The starting design is a nanobody whose three CDR loops lie against a largely helical face of its target, a bacterial winged helix-turn-helix transcriptional regulator.

Starting nanobody: QVQLQESGGGLVQPGGSLRLSCAASGSRFRIIDMGWYRQAPGKQRELVAAIDILGNTDYADSVKGRFTISRDNAKNTVYLQMNSLKPEDTAVYYCTADNQLAPSEYWGQGTQVTVSS

Target: MSNLHDLPSCPVGVTVRVIGSKWKLLILQQLSAGPMRFTELQAALDGISKKVLSTTLRSLDEDGIVIRAVHTGSPISVEYTLSDIGRSLQPVLDAMGAWGVRYRKWREHALPDAAKNKRGDAQ

Co-folded model of the target and the binder:
């Protein structure tokens, strides 16, 4: 469990600490569209292992971002959903998406040889 | 997957106005960027206007002050109000969209706008 004393003083740093990994961000994007079961999340996140998904969901739950909800119907089901503070990340995700679209368009015109640039990184 | 339904094109006299609409449906994820491109016969497709989910807009120089883009995020719908239309605005206008997760760009089938007397 994370300790509040371990959070960075920089506010951007707090956000990075809480959601700053590829899998965390992808999970948040999936859950922004509604509740999902573990197997549904794994299927939607191509290449993630069960161990990594479980560990990442636990980290998000410990930080209060994701809730593991048990529904006592017949049959019993378990879903993951965003908490209220987790839902408040939507403007952050929107801003990241808007910038990503703009950057992709810029890169396609400004750096059309991105693959060659990777091979020629000796600049 | 994402379907874009365009409406509002047609024939109009110079100086007239048209309002284009485009509704996105079938997207499980938020539509981040929406906009309009146009292509006149024999010319390259060009950006007309774009608007992102935060409301930031971008316009081609040739339409600034005459065209206004807006969106209704709840309806995933983008609008293009075209005023003071000129013959050079004649083109097929295409609606575009990008969603939150996939680096996929979706395009409508296009709607014809013709400005002539």

Numbering is sequential along each chain rather than by an antibody scheme, and residues belong to the nanobody unless marked as the target's. All three loops meet the stretch from target Gln90 to Lys105, mixing nonpolar packing with salt bridges, while CDR1 and CDR3 also reach a patch around target Gln29, Gln30 and Ala33. Every structure and outcome here is predicted by computation; none is measured.

Each variant is built from and compared with the reference, the best design so far, and its edits are kept only if it improves on that design.

## Variant 1

Q: Ile53 in CDR2 rests against target Asp94. What does Ile53 to Phe do?

A: It is predicted to destabilize the complex greatly. No reliable binding arrangement emerges, perhaps because the aromatic ring needs more room than the site offers.

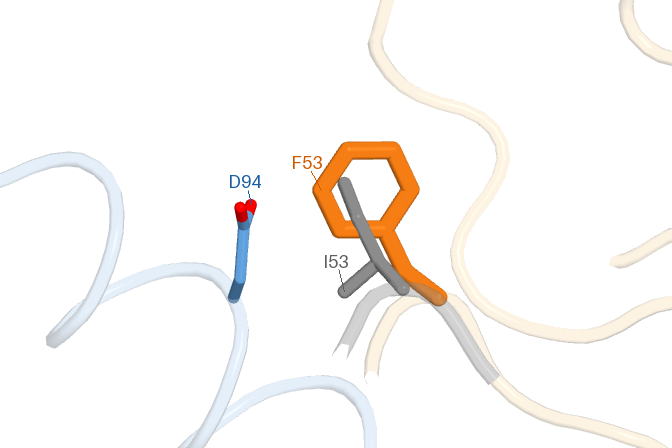
Ile53 to Phe beside target Asp94, with the old side chain gray, the new one orange and target residues blue. Dashes in these pictures mark polar contacts in a single prediction; a bond that most other predictions lack is treated as absent in the text.

## Variant 2

Q: Leu101 in CDR3 lies against target Gln29. How does Leu101 to Met fare?

A: Predicted stability is about the same. Met101 finds no lasting contact, but Gln100 gains a hydrogen bond to target Gln29, which may compensate.

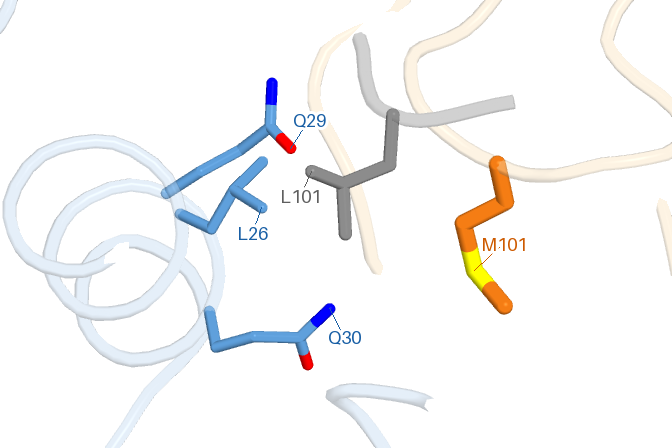
Leu101 to Met near target Leu26, Gln29 and Gln30.

## Variant 3

Q: Leu54 in CDR2 covers target Ala95. What follows from Leu54 to Pro?

A: A large destabilization is predicted, and the nanobody's placement becomes uncertain. Proline probably both shortens the nonpolar reach and distorts the loop's backbone.

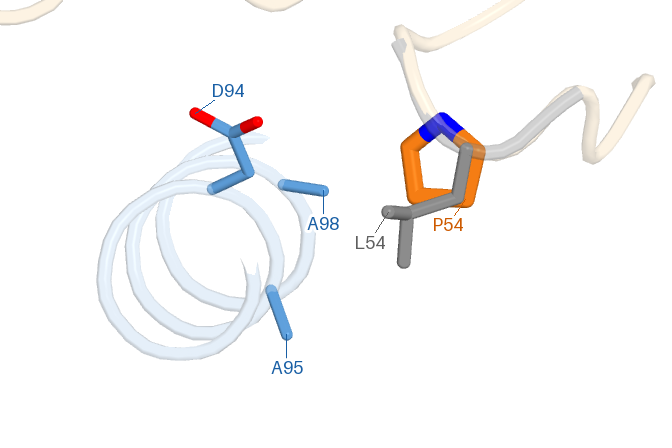
Leu54 to Pro near target Asp94, Ala95 and Ala98.

## Variant 4

Q: Asn56 in CDR2 only grazes target Arg102. Does Asn56 to Ile matter?

A: The complex is predicted to be about as stable as before. Isoleucine touches the same arginine just as lightly, suggesting a peripheral position.

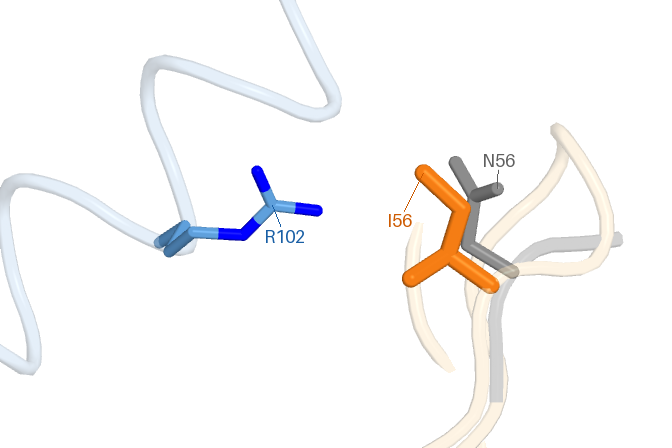
Asn56 to Ile beside target Arg102.

## Variant 5

Q: In CDR1, Arg28 hydrogen-bonds to target Gln30 and touches target Ala33, while Arg30 lies against target Gln90 and salt-bridges target Asp94. Leu101 meets target Gln29. What do Arg28 to Lys, Arg30 to Ser and Leu101 to Arg do together?

A: They are predicted to destabilize the complex. Lys28 keeps only target Ala33, Ser30 hydrogen-bonds to target Gln90 and Asp94, and Arg101 has no steady partner. Gln100 gains a hydrogen bond to target Asp94, while Asp33 leaves target Val101. The lost salt bridge may contribute, but the edits cannot be separated.

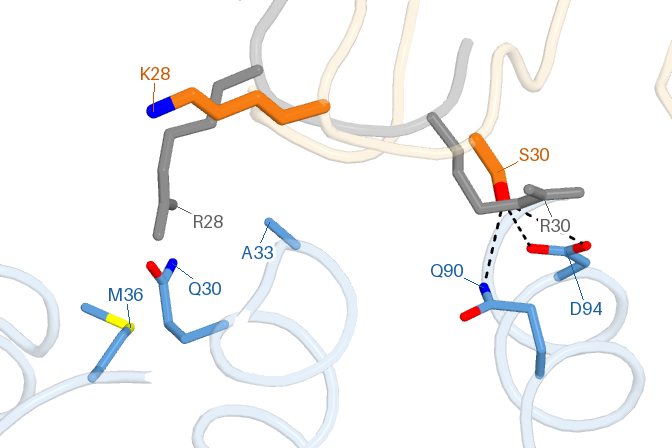
Arg30 to Ser and Arg28 to Lys near target Gln30, Ala33, Gln90 and Asp94.

## Variant 6

Q: Pro103 in CDR3 brushes target Arg104. What about Pro103 to Glu?

A: Little change in stability is predicted. Despite its opposite charge, Glu103 still hardly reaches that arginine. New hydrogen bonds join Gln100 to target Ser32 and the backbone of target Gln29, and the Ala102 backbone to target Arg104, without evident benefit.

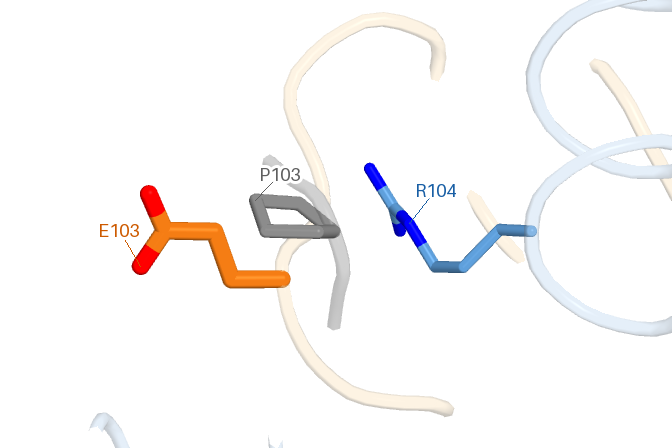
Pro103 to Glu beside target Arg104.

## Variant 7

Q: Arg30 engages target Gln90 and Asp94, Ile32 in CDR1 covers target Gly97 and Ala98, and Asp98 in CDR3 salt-bridges target Arg104. How do Arg30 to Ser, Ile32 to Trp and Asp98 to Gln fare?

A: Together they are predicted to destabilize the complex severely, leaving no dependable model of the interface. Removing two charged partners and adding a bulky ring close to the helix could each contribute.

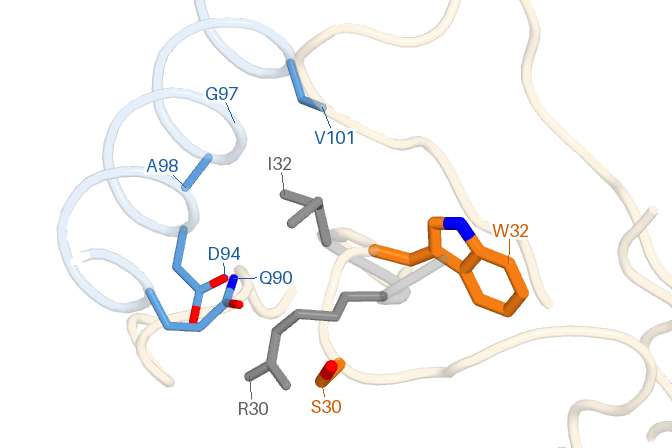
Ile32 to Trp and Arg30 to Ser, laid onto the reference's pose, near target Gln90, Asp94, Gly97 and Ala98.

## Variant 8

Q: Asp52 in CDR2 touches target Ala98 and salt-bridges target Arg102. What happens with Asp52 to Ser?

A: The complex is predicted to be greatly destabilized, and no clear docking remains. Serine is short and uncharged, so losing the salt bridge is the likely cause.

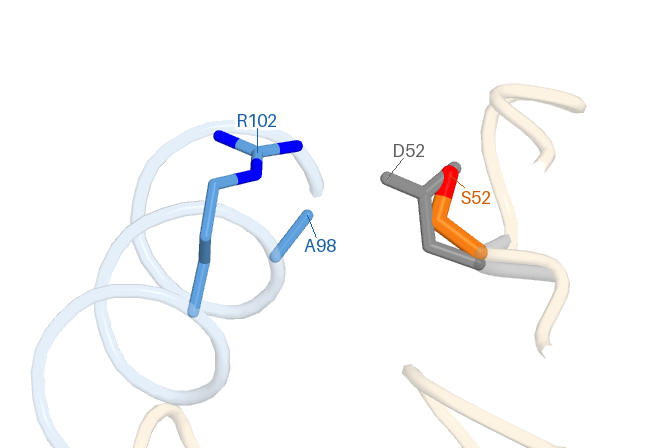
Asp52 to Ser, laid onto the reference's pose, near target Ala98 and Arg102.

## Variant 9

Q: Ile32 sits over target Gly97 and Ala98. What does Ile32 to Val do?

A: It is predicted to stabilize the complex, and this variant becomes the reference. Val32 keeps both contacts, and Asp98 gains a salt bridge to target Lys105. Glycine and alanine leave the helix backbone exposed, so a smaller side chain may let the nanobody settle closer.

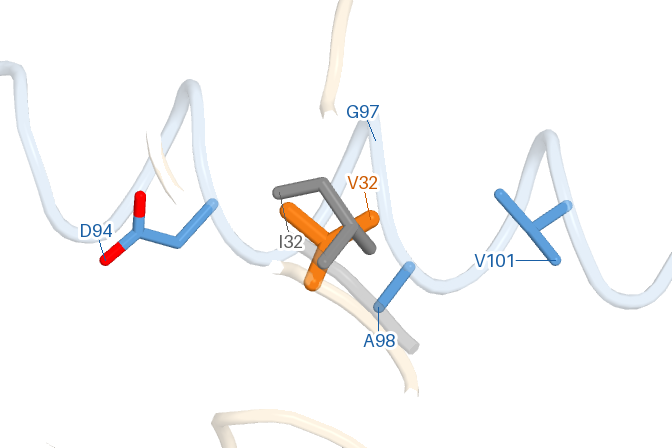
Ile32 to Val near target Gly97, Ala98 and Val101.

## Variant 10

Q: With Val32 in place, Leu101 rests on target Gln29. How does Leu101 to Met fare now?

A: Predicted stability again hardly moves. Met101 only skims target Gln29 and Gln30, apparently offering no more than leucine does.

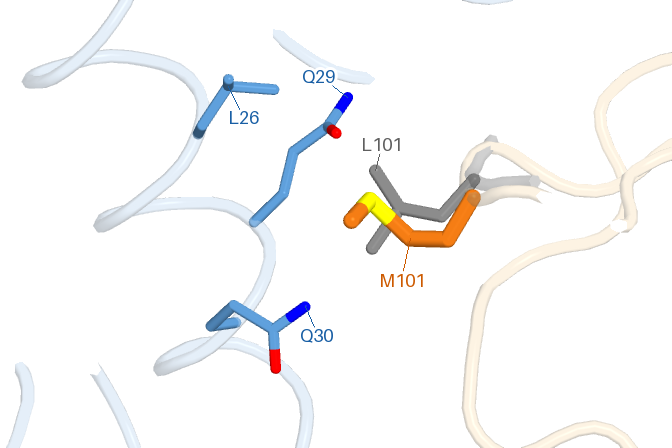
Leu101 to Met beside target Leu26, Gln29 and Gln30.

## Variant 11

Q: In this reference, Arg28 lies against target Ala33. What comes of Arg28 to Trp?

A: The edit is predicted to destabilize the complex sharply, and the nanobody cannot be placed with confidence. A broad, rigid ring may not fit where a flexible, charged chain does.

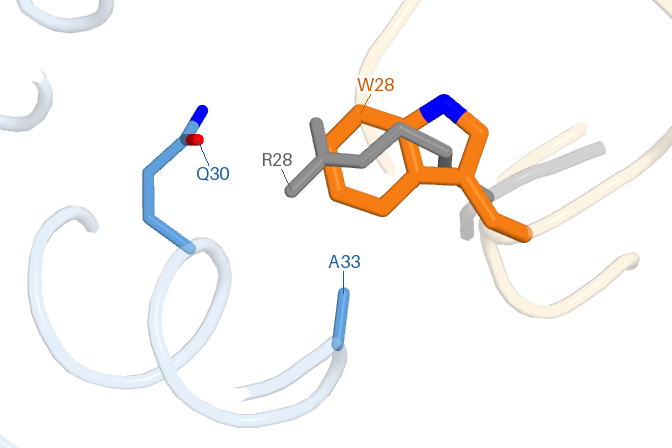
Arg28 to Trp near target Gln30 and Ala33.

## Variant 12

Q: Ile53 still contacts target Asp94. What about Ile53 to Leu?

A: A large destabilization is predicted, with no trustworthy binding arrangement. Leucine matches isoleucine in size, so bulk alone cannot explain it. Like phenylalanine, it lacks isoleucine's branch next to the backbone, which suggests that shape matters here.

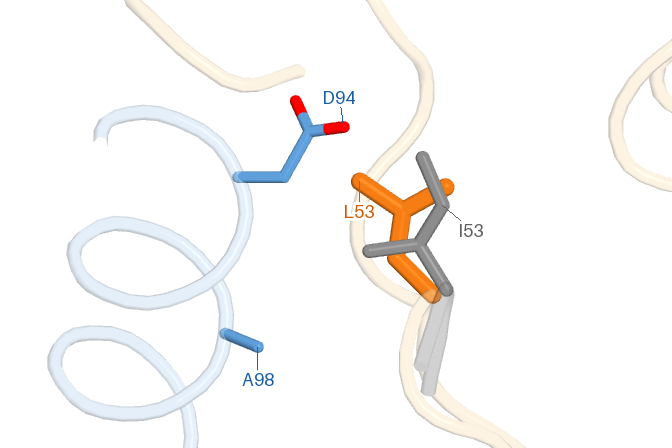
Ile53 to Leu near target Asp94 and Ala98.

## Variant 13

Q: Arg30 runs along target Gln90 and Asp94, salt-bridging the latter. What does Arg30 to Gln do?

A: It is predicted to destabilize the complex. Gln30 makes only glancing contact with both residues, so arginine's charge and reach probably matter.

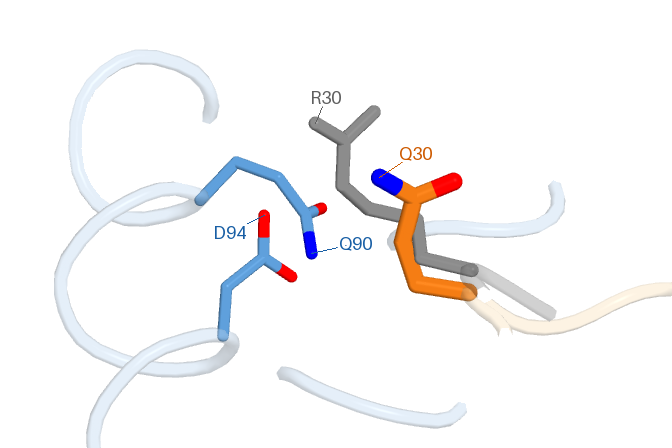
Arg30 to Gln near target Gln90 and Asp94.

## Variant 14

Q: Glu105 in CDR3 has no consistent contact with the target. Does Glu105 to Pro matter?

A: The edit is predicted to stabilize the complex and joins Val32 in the reference. Pro105 has no steady partner either, so contacts do not explain the gain. Proline may stiffen the loop in a useful shape.

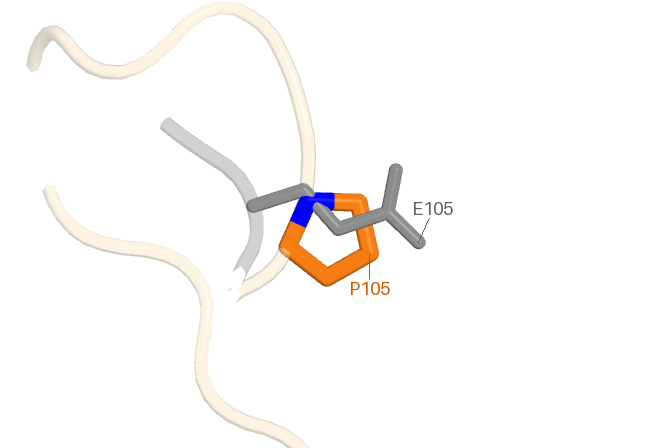
Glu105 to Pro, with no target residue close enough to draw.

## Variant 15

Q: Arg30 engages target Gln90 and Asp94, Asp98 now touches target Val101 and salt-bridges target Lys105, and Leu101 grazes target Gln29 and Gln30. What do Arg30 to Lys, Asp98 to Glu and Leu101 to Lys do?

A: The combination is predicted to destabilize the complex greatly. Lys30 keeps only target Gln90, Glu98 shifts its salt bridge to target Arg104, and Lys101 brushes target Gln29, Gln30 and Ala44. Phe29 moves from target Ala33 to target Gln29, and Gln100 gains hydrogen bonds to target Gln29 and Asp94. Preserving charge may not preserve geometry, though no single edit can be blamed.

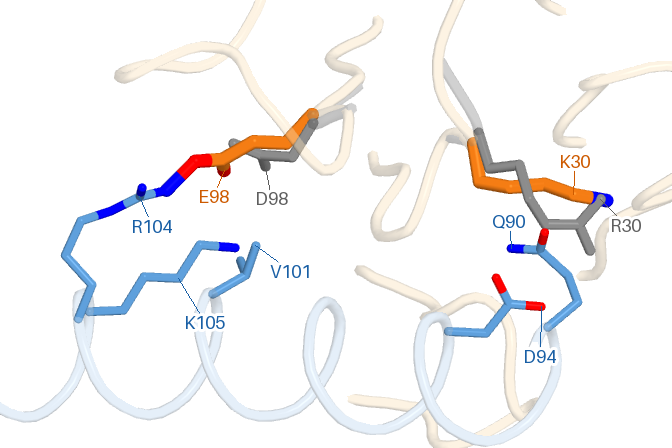
Asp98 to Glu and Arg30 to Lys near target Gln90, Asp94, Arg104 and Lys105.

## Variant 16

Q: Gln100 in CDR3 hydrogen-bonds to the backbone of target Leu93. How does Gln100 to Met fare?

A: It is predicted to leave stability about level, so the reference stands. Met100 packs against target Gln29 and Leu93, seemingly an even trade for the hydrogen bond.

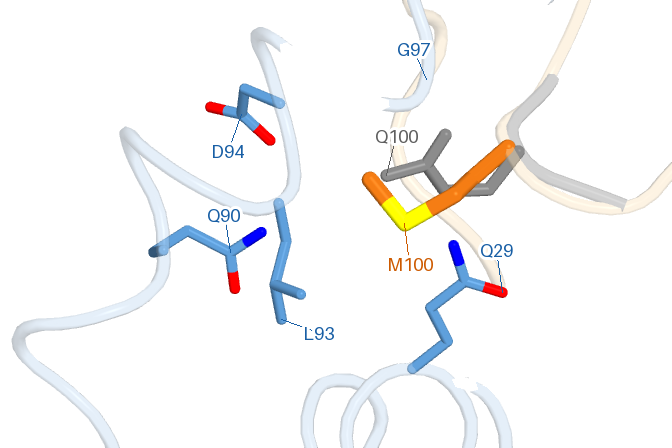
Gln100 to Met near target Gln29, Leu93 and Asp94.

## Variant 17

Q: Asp33 in CDR1 touches target Val101 and salt-bridges target Lys105, Gln100 bonds to the backbone of target Leu93, and Leu101 skims target Gln29 and Gln30. What follows from Asp33 to Trp, Gln100 to Met and Leu101 to Met?

A: They are predicted to stabilize the complex, and all three enter the reference. Trp33 lies on target Val101 and Lys105, Met100 on target Gln29 and Leu93, and Met101 on target Leu26 and Gln29. Broader nonpolar packing plausibly outweighs the lost polar bonds. Each methionine alone changes little, but Trp33 is never tried alone, so the credit belongs to the set.

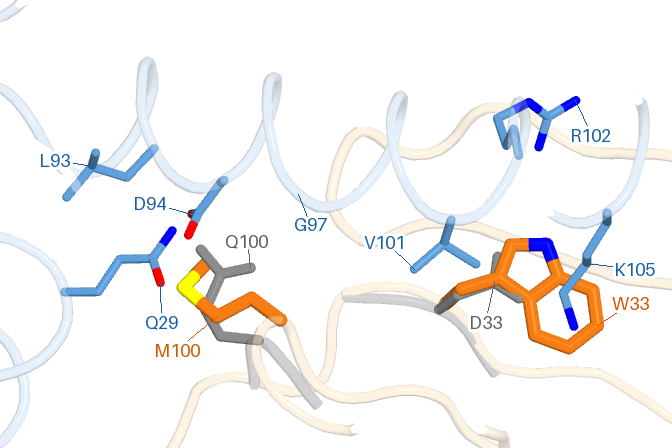
Gln100 to Met and Asp33 to Trp near target Gln29, Leu93, Val101 and Lys105.

## Variant 18

Q: Trp33 covers target Val101 and Lys105, while Met100 and Met101 span target Leu26, Gln29 and Leu93. What do Trp33 to Asp, Met100 to Glu and Met101 to Ile do?

A: The complex is predicted to be destabilized. Asp33 regains its salt bridge to target Lys105, Ile101 touches only target Gln29, and Arg28 loses its hydrogen bond to target Gln30. Glu100 bonds through its backbone to target Gln29 but sits near the like charge of target Asp94. Repulsion and reduced packing may both contribute.

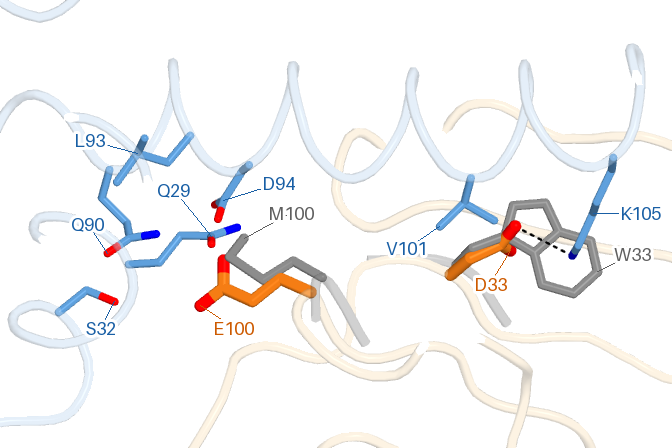
Met100 to Glu and Trp33 to Asp near target Gln29, Asp94, Val101 and Lys105.

## Variant 19

Q: Asp58 in CDR2 salt-bridges target Arg102. What happens with Asp58 to Tyr?

A: Predicted stability is essentially unchanged. Tyr58 makes no lasting contact, and Asp98 loses its salt bridge to target Arg104, so these two bridges appear dispensable here.

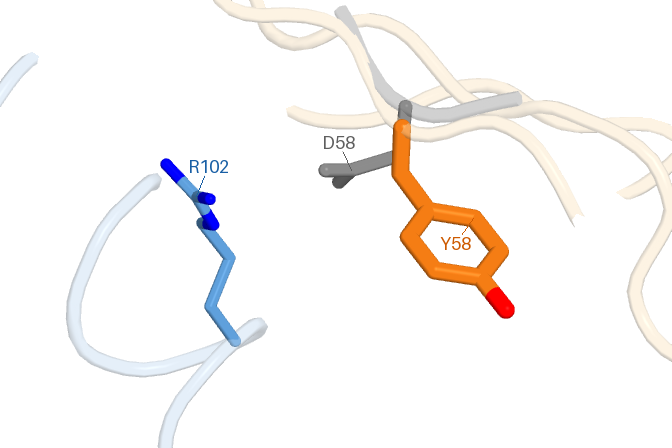
Asp58 to Tyr beside target Arg102.

## The final design

The best design carries Ile32 to Val, Asp33 to Trp, Gln100 to Met, Leu101 to Met and Glu105 to Pro. Together these edits are predicted to stabilize the complex greatly relative to the start, and the interface is modelled with confidence.

Final nanobody: QVQLQESGGGLVQPGGSLRLSCAASGSRFRIVWMGWYRQAPGKQRELVAAIDILGNTDYADSVKGRFTISRDNAKNTVYLQMNSLKPEDTAVYYCTADNMMAPSPYWGQGTQVTVSS

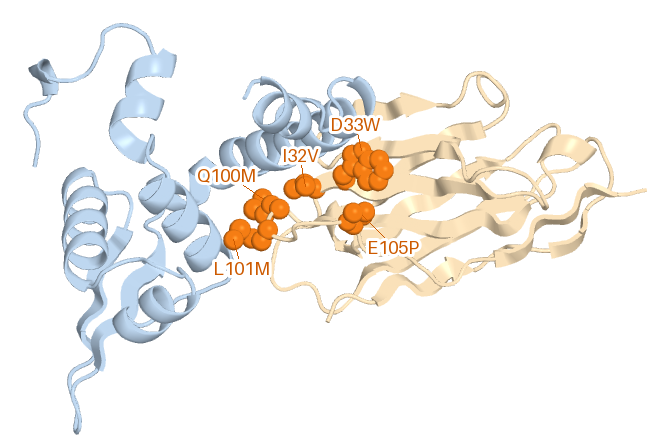
The final complex, with the target pale blue, the nanobody pale orange and side chains that differ from the start as orange spheres.

## What this target wants

The predictions favor two charged anchors: Arg30 against target Asp94, and Asp52 against target Arg102. Between them they favor closely fitted nonpolar side chains, with a small Val32 over target Gly97 and Ala98, a branched Ile53 on target Asp94, and Leu54 on target Ala95.

Around this core, they favor Trp33, Met100 and Met101 as a set, extending the packing across target Val101, Lys105, Leu93, Gln29 and Leu26. Arg28 holds the patch at target Gln30 and Ala33, Asp98 pairs with target Arg104 and Lys105, and Pro105 seems to help indirectly. Nanobody positions 56, 58 and 103 tolerate the edits tried.

The predictions argue against neutralizing either anchor, reshaping Ile53, or placing proline at position 54 or tryptophan at position 28. More tentatively, they also disfavor a negative charge at position 100, beside target Asp94.